# Designing a nanobody against the ParE protein of Anaeroplasma

The target, plasmid stabilization system protein ParE: MHYKIEYSSIAENSLNEIYDYISNVLLGPRAAQIITLGIMSTINSLSELPKRNKLCDEIFLKNKNIRSTHFKNFKILYYIDDNSSTITIVNIFYSKRNINIVII

The starting nanobody, numbered sequentially along the chain: QVQLQESGGGLVQAGDSLRLSCAASGRTSSINLMGWFRQAPGKEREFVAASGSLTLMRDSVKGRFTISRNNAKNTVYLQMNSLKPEDTAVYYCVAVVVRRGDSSYDNDIILYWGQGTQVTVSS

Predicted structure:
């Protein structure tokens, strides 16, 4: 079963901010394109993962049925509405391994 | 291993429509996402639209362009309506293959690009 994927306004803004930061500050437009396509492709694969959904380890996200996946150091938070067969992307953000700061 | 062939570009007048096509061949079962980028003279290549199990559109073309995909033919289309001179560019098809690592932190992508098709919109 294929789920429809929708982006929250927060997630859309985050994706644009990630693109702009990588493009203008870090590695340039080519790296920004690659990272953005990687994030989008990872999100796209969620529609075909009904048996692979994982809840977040963080208790406050787990209690809200928030799931996570990653592309490189970018964490993608989402939830599933089975009644509408819809996945909502809640947020996307940079998340280093061994993270000292969590921004939600 | 994935080859892309674009078609449908050309010279048109402002307000006209064009439909671009991109057919994928080779190891097409590995394609996760297909989409379109464009590059105007003197500018960076920029994202236009992507289609797979979801659709994402650049804001400047939203409402004028439509992306669609025929999965049986491994073909993506870009319907471009109400064309403007600022839409003049070489349009590139892209296919995205995910290379999965041992964990989600190790995933990467492989991009396959077409050779591009010129769209020129005169005022």
């Amino acid at each position: 079963m294929h789920y429809k994927i929708e982006y929250s306004s927060i997630a859309e803004n985050s994706l644009n901010e990630i693109y702009d930061y990588i493009s203008n500050v870090l590695l340039g437009p080519r790296a920004a394109q690659i990272i953005t396509l990687g994030i989008m492709s990872t999100i796209n694969s969620l529609s075909e993962l009904p048996k692979r959904n994982k809840l977040c380890d963080e208790i406050f996200l787990k209690n809200k049925n928030i799931r996570s996946t990653h592309f490189k150091n970018f964490k993608i938070l989402y939830y599933i509405d089975d009644n509408s067969s819809t996945i909502t992307i809640v947020n996307i953000f940079y998340s280093k391994r061994n993270i000292n700061i969590v921004i939600i | 291993q994935v080859q892309l062939q674009e078609s449908g570009g050309g010279l048109v007048q402002a307000g006209d429509s064009l439909r671009l096509s991109c057919a994928a061949s080779g190891r097409t079962s590995s394609i996760n996402l297909m989409g379109w980028f464009r590059q105007a003279p003197g500018k960076e290549r920029e994202f236009v639209a992507a289609s797979g199990s979801l659709t994402l559109m650049r804001d400047s073309v939203k409402g004028r362009f439509t992306i669609s995909r025929n999965n049986a033919k491994n073909t993506v289309y870009l319907q471009m309506n109400s064309l403007k001179p600022e839409d003049t560019a070489v349009y590139y098809c892209v296919a995205v293959v995910v290379r999965r690592g041992d964990s989600s932190y190790d995933n990467d992508i492989i991009l396959y690009w077409g050779q591009g098709t010129q769209v020129t919109v005169s005022s």

Every structure and binding outcome here is a prediction, with no measured affinity behind it.

## Round 1: S53F and Y105L

With S53F in CDR2 and Y105L in CDR3, predicted affinity fell. S53 had hydrogen-bonded to target N44 and S47, and Y105 to target H70. Both substitutions removed a hydroxyl, but the variant could not be placed reliably, leaving the cause open. The starting design remained the current lead.

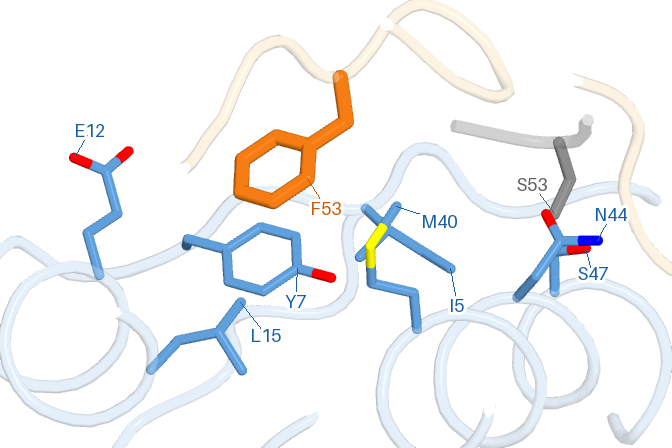
S53F overlaid on the earlier pose near target N44 and S47, with the old side chain gray, the new one orange and target residues blue. These views use one predicted model apiece and draw its polar contacts as dashes; some don't hold up in repeat predictions, and the text doesn't count them.

## Round 2: D59L

D59L, in CDR2, came out ahead in the prediction and became the current lead. The aspartate had made no lasting contact, and leucine only grazed target N16. Elsewhere, binder F47 gained packing and a backbone hydrogen bond with target Y19, while binder A50 met target M40. Removing a charge may have helped this face settle.

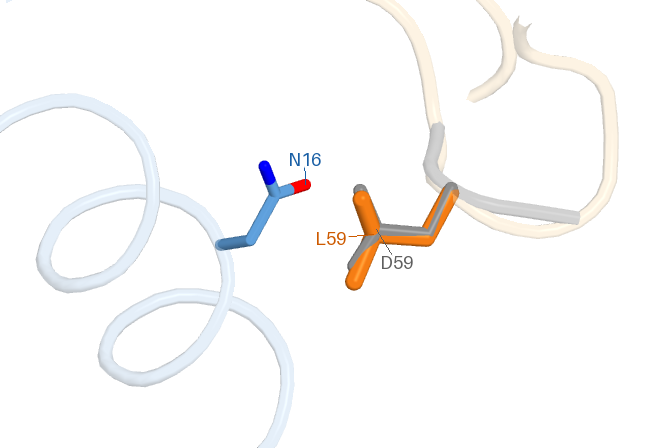
D59L beside target N16, with the old binder overlaid on the new pose.

## Round 3: N32D, V94W, Y105L and I109F

Combining N32D in CDR1 with V94W, Y105L and I109F in CDR3 was predicted to destabilize the complex severely. D32 kept hydrogen bonds to target S41 and N44 but lost the packing there, and L105 lost target H70. W94 still touched target L37, and F109 retained isoleucine's partners. No single substitution could be blamed.

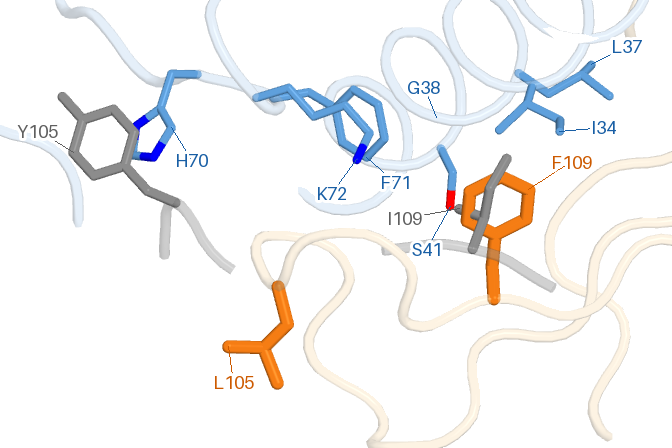
I109F and Y105L with target I34, L37, H70 and F71.

## Round 4: G52H and V94A

G52H in CDR2 and V94A in CDR3 came out far behind in the prediction. Alanine no longer reached target L37, histidine found no partner, and neighboring binder S53 lost its hydrogen bonds to target N44. Replacing the flexible glycine may have disturbed the loop.

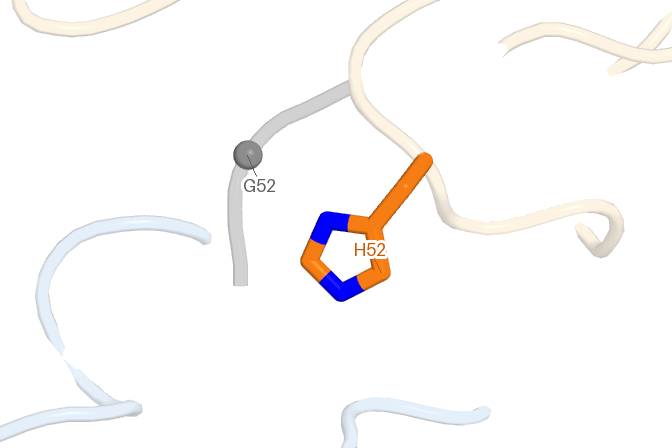
G52H, with the old binder overlaid on the new pose and no target residue close enough to draw.

## Round 5: L54S and V96Y

Predicted affinity fell sharply with L54S in CDR2 and V96Y in CDR3. Serine gave up leucine's contacts with target E6, Y7 and I43, kept I5 and hydrogen-bonded to N44. Tyrosine reached beyond target L37 to G38 and S41, while binder N32 lost its bonds to target N44. The bulky ring may have crowded the helix.

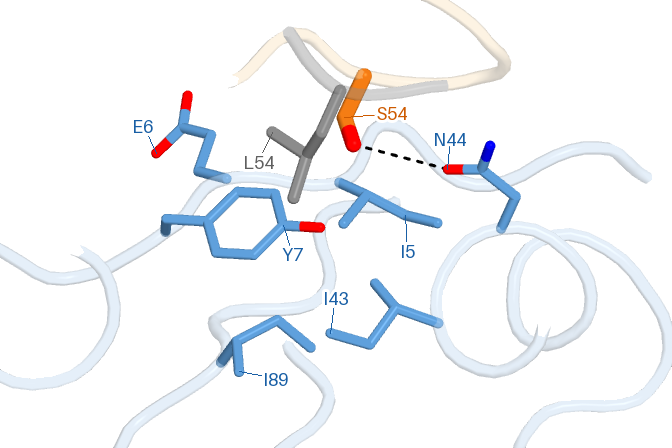
L54S with target I5, Y7, I43 and N44.

## Round 6: L54V

On its own, L54V lowered predicted affinity. The shorter side chain retained target I5 and Y7 but lost E6 and I43. Valine branches close to the backbone, so it may have constrained CDR2 without offering leucine's reach.

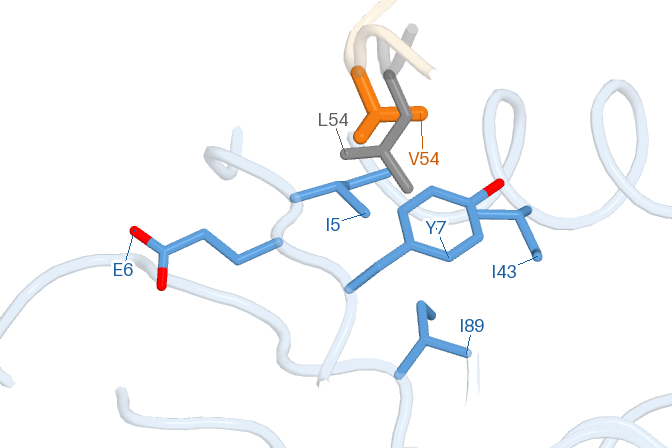
L54V with target I5, E6, Y7 and I43.

## Round 7: L56F

L56F, in CDR2, left predicted affinity about level and was not kept. The ring preserved leucine's contacts with target L15 and M40 and added Y7, E12 and N16. Binder N32, however, lost its hydrogen bond to target S41. The site apparently had room for bulk without rewarding it.

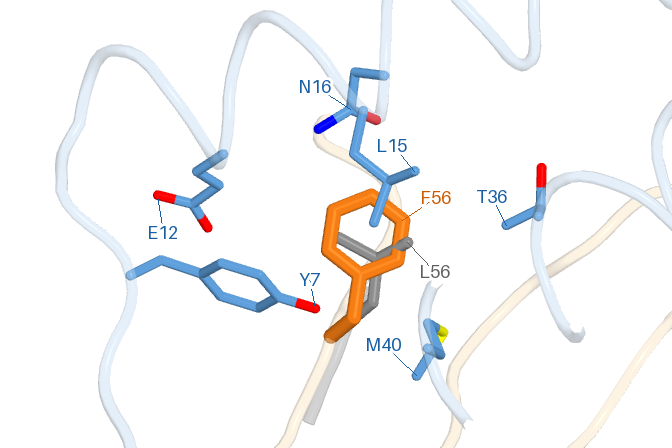
L56F among target Y7, E12, L15, N16 and M40.

## Round 8: D108F and L111F

The CDR3 pair D108F and L111F was predicted to destabilize the complex greatly. D108 had formed a salt bridge with target K72, and L111 had rested against target I34 and L37. Phenylalanine cannot form that bridge and may have been too large at 111, but the variant's placement was too uncertain to tell.

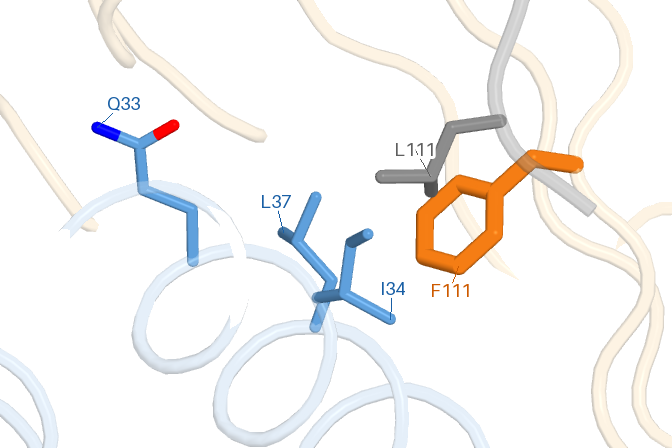
L111F near target Q33, I34 and L37.

## Round 9: L54V, R58N, L59G and I109T

L54V, R58N and L59G in CDR2, joined by I109T in CDR3, finished far behind in the prediction. V54 again missed target I43, and G59 touched nothing consistently. N58 lost arginine's contact with target Y19 and salt bridge to D20. The smaller, polar T109 kept target G38 but lost I34, L37 and F71, plausibly a costly retreat from hydrophobic surface.

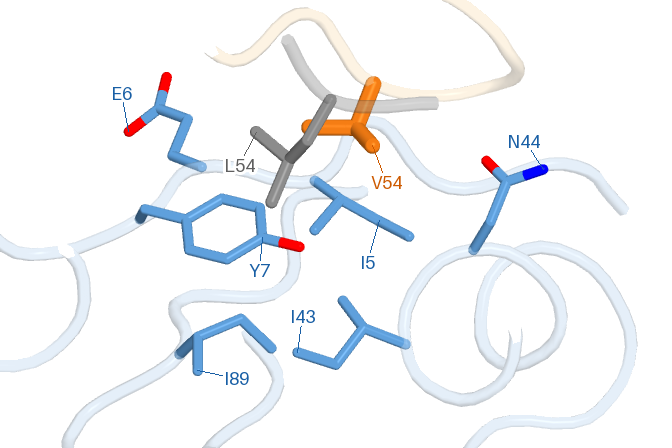
L54V with target I5, Y7, I43 and N44.

## Round 10: V96L and L111I

Predicted affinity dropped steeply with V96L and L111I in CDR3. Both original residues had leaned on target L37, and the variant had no dependable docking position. Since both replacements were still hydrophobic, shape may have mattered here.

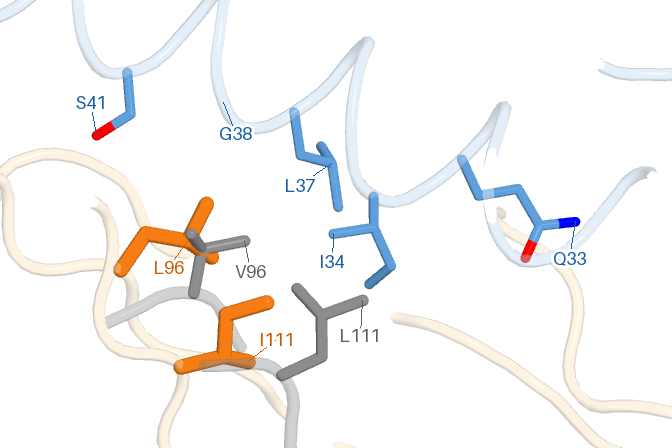
L111I and V96L near target I34, L37 and S41.

## Round 11: S53M and R58T

S53M and R58T, both in CDR2, were predicted to weaken binding greatly. The pose shifted, with methionine lying against target Y7, L15 and M40 instead of serine's partners I5 and N44. Threonine lost target Y19 and the D20 salt bridge. Giving up these polar anchors may have let the nanobody slide.

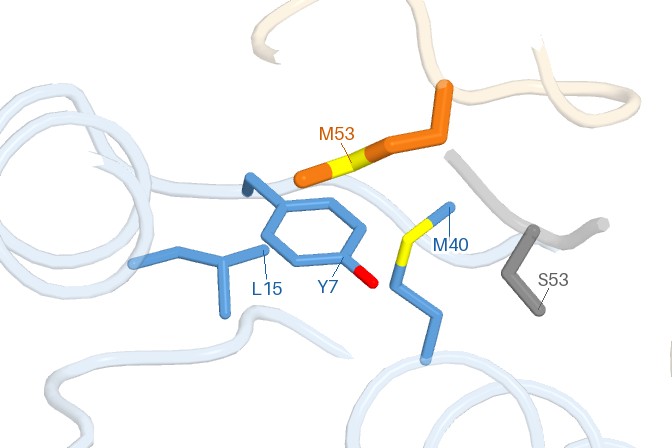
S53M near target Y7, L15 and M40, with the old binder overlaid on the new pose.

## Round 12: L54G and L56M

The CDR2 pair L54G and L56M was predicted to stabilize the complex and became the current lead. Glycine surrendered leucine's packing, only skimming target I5 and N44. Methionine kept target L15 and M40 and added Y7 and E12, while binder N32 gained a hydrogen bond to target S45. Unlike valine, glycine may have freed the loop to reseat, although neither substitution was tested alone.

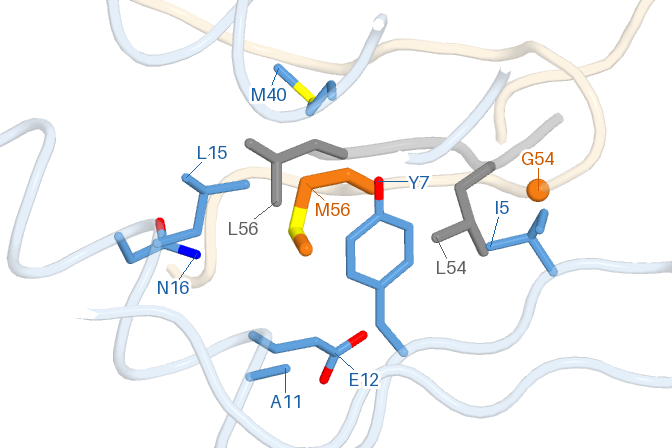
L56M and L54G with target I5, Y7, E12, L15 and M40.

## Round 13: L59F

L59F made no clear difference in the prediction, so leucine stayed. By now L59 lay against target N13 and N16, with a backbone hydrogen bond to N16. Phenylalanine preserved these and added target E12, but a larger hydrophobic group apparently offered little on this polar surface.

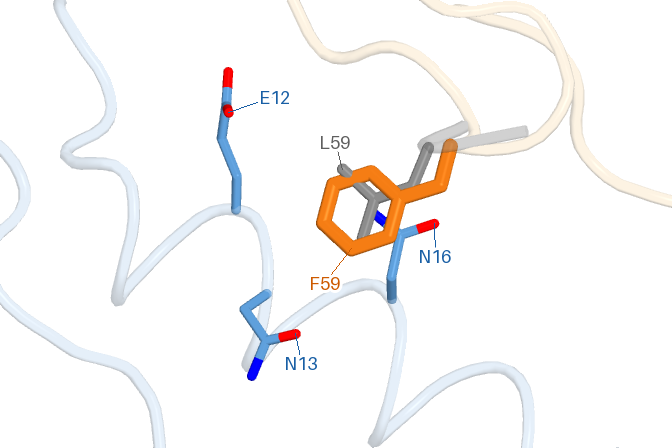
L59F beside target E12, N13 and N16.

## Round 14: S53G, G54K, L59D and R100P

S53G, G54K and L59D in CDR2, with R100P in CDR3, came out behind in the prediction. K54 formed a salt bridge with target E12, but G53 lost target I5 and S47. Position 100 had no stable contact before or after. D59 let go of target N13 and N16, and the F47 and A50 contacts gained in round 2 disappeared, consistent with aspartate being unfavorable there.

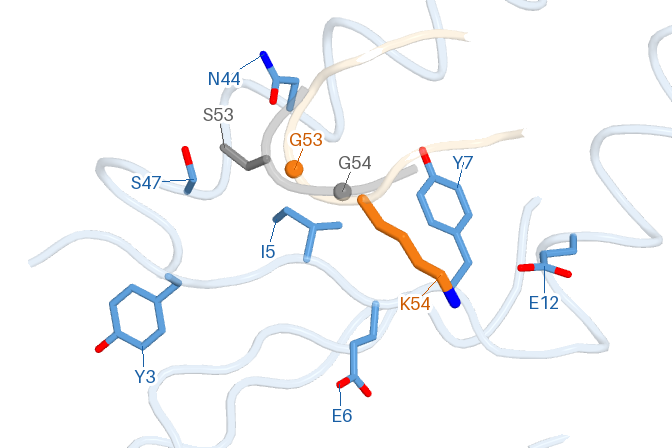
S53G and G54K with target I5, E12, N44 and S47.

## Round 15: S53Y, T55V, I109F and L111A

Predicted affinity rose with S53Y and T55V in CDR2 plus I109F and L111A in CDR3, and all four entered the current lead. Y53 kept serine's backbone bonds to target I5 and N44 and added packing and a hydrogen bond with target H2, using a hydroxyl that phenylalanine and methionine lack. V55, like threonine, only brushed target Y7.

F109 covered target I34, L37 and G38 and regained F71, while A111 largely withdrew, perhaps making room for the ring. Binder D108 lost its salt bridge to target K72. The gain could not be assigned to any one substitution.

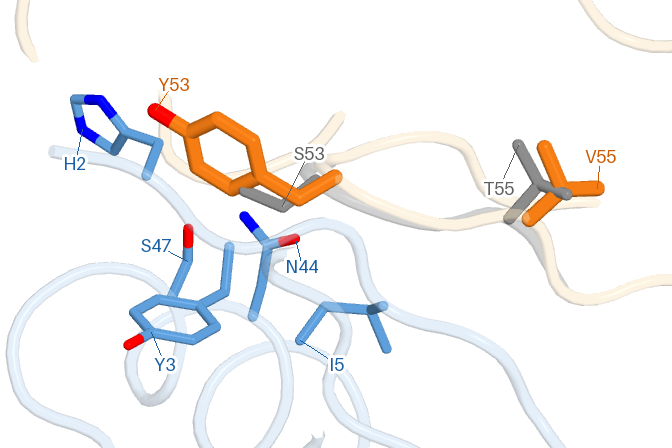
S53Y and T55V with target H2, I5, N44 and S47.

## Round 16: D106E

D106E, in CDR3, left predicted affinity essentially unchanged and was not kept. Aspartate had grazed target H70 and K72, and glutamate grazed only H70. Lengthening this peripheral acid created no firm interaction.

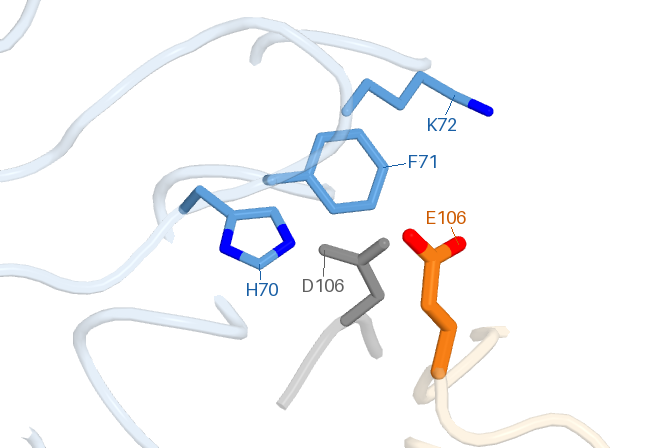
D106E near target H70, F71 and K72.

## What the predictions favor

The best design came from round 15 and was far ahead of the start in predicted affinity. It carried S53Y, L54G, T55V, L56M, D59L, I109F and L111A.

Its sequence: QVQLQESGGGLVQAGDSLRLSCAASGRTSSINLMGWFRQAPGKEREFVAASGYGVMMRLSVKGRFTISRNNAKNTVYLQMNSLKPEDTAVYYCVAVVVRRGDSSYDNDFIAYWGQGTQVTVSS

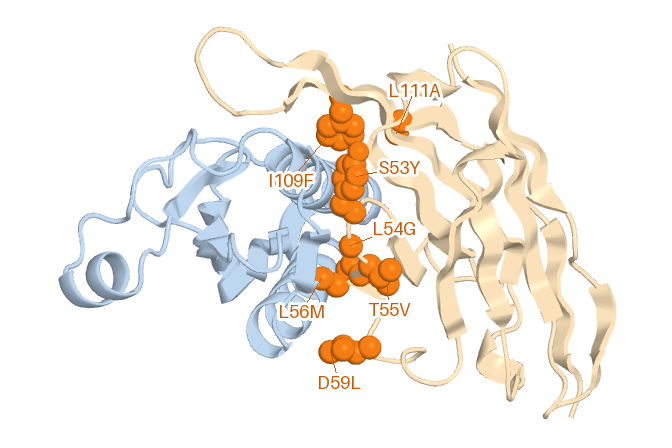
The final complex, with the target pale blue, the binder pale orange and side chains that differ from the start as orange spheres.

The predictions favor hydrophobic cover for the target helix bearing I34, L37 and M40. Binder V94, V96 and F109 surrounded L37, with the large residue at 109 paired with a small one at 111. Binder L33, F47, A50 and the flexible M56 covered M40, and framework residues F37 and F47 met target Y19.

Around that core, they favor polar anchors: binder N32 at target N44 and S45, a hydroxyl-bearing residue at 53 near the target's first strand, and binder R58 opposite target D20. Glycine suited position 54 alongside M56, and an uncharged residue suited 59.

They discourage aspartate at 59 and valine in place of L54. Every variant that replaced G52, R58, V94 or V96 also fell far behind, though always with other substitutions present. Phenylalanine at 56 or 59 added contacts without improving predicted binding.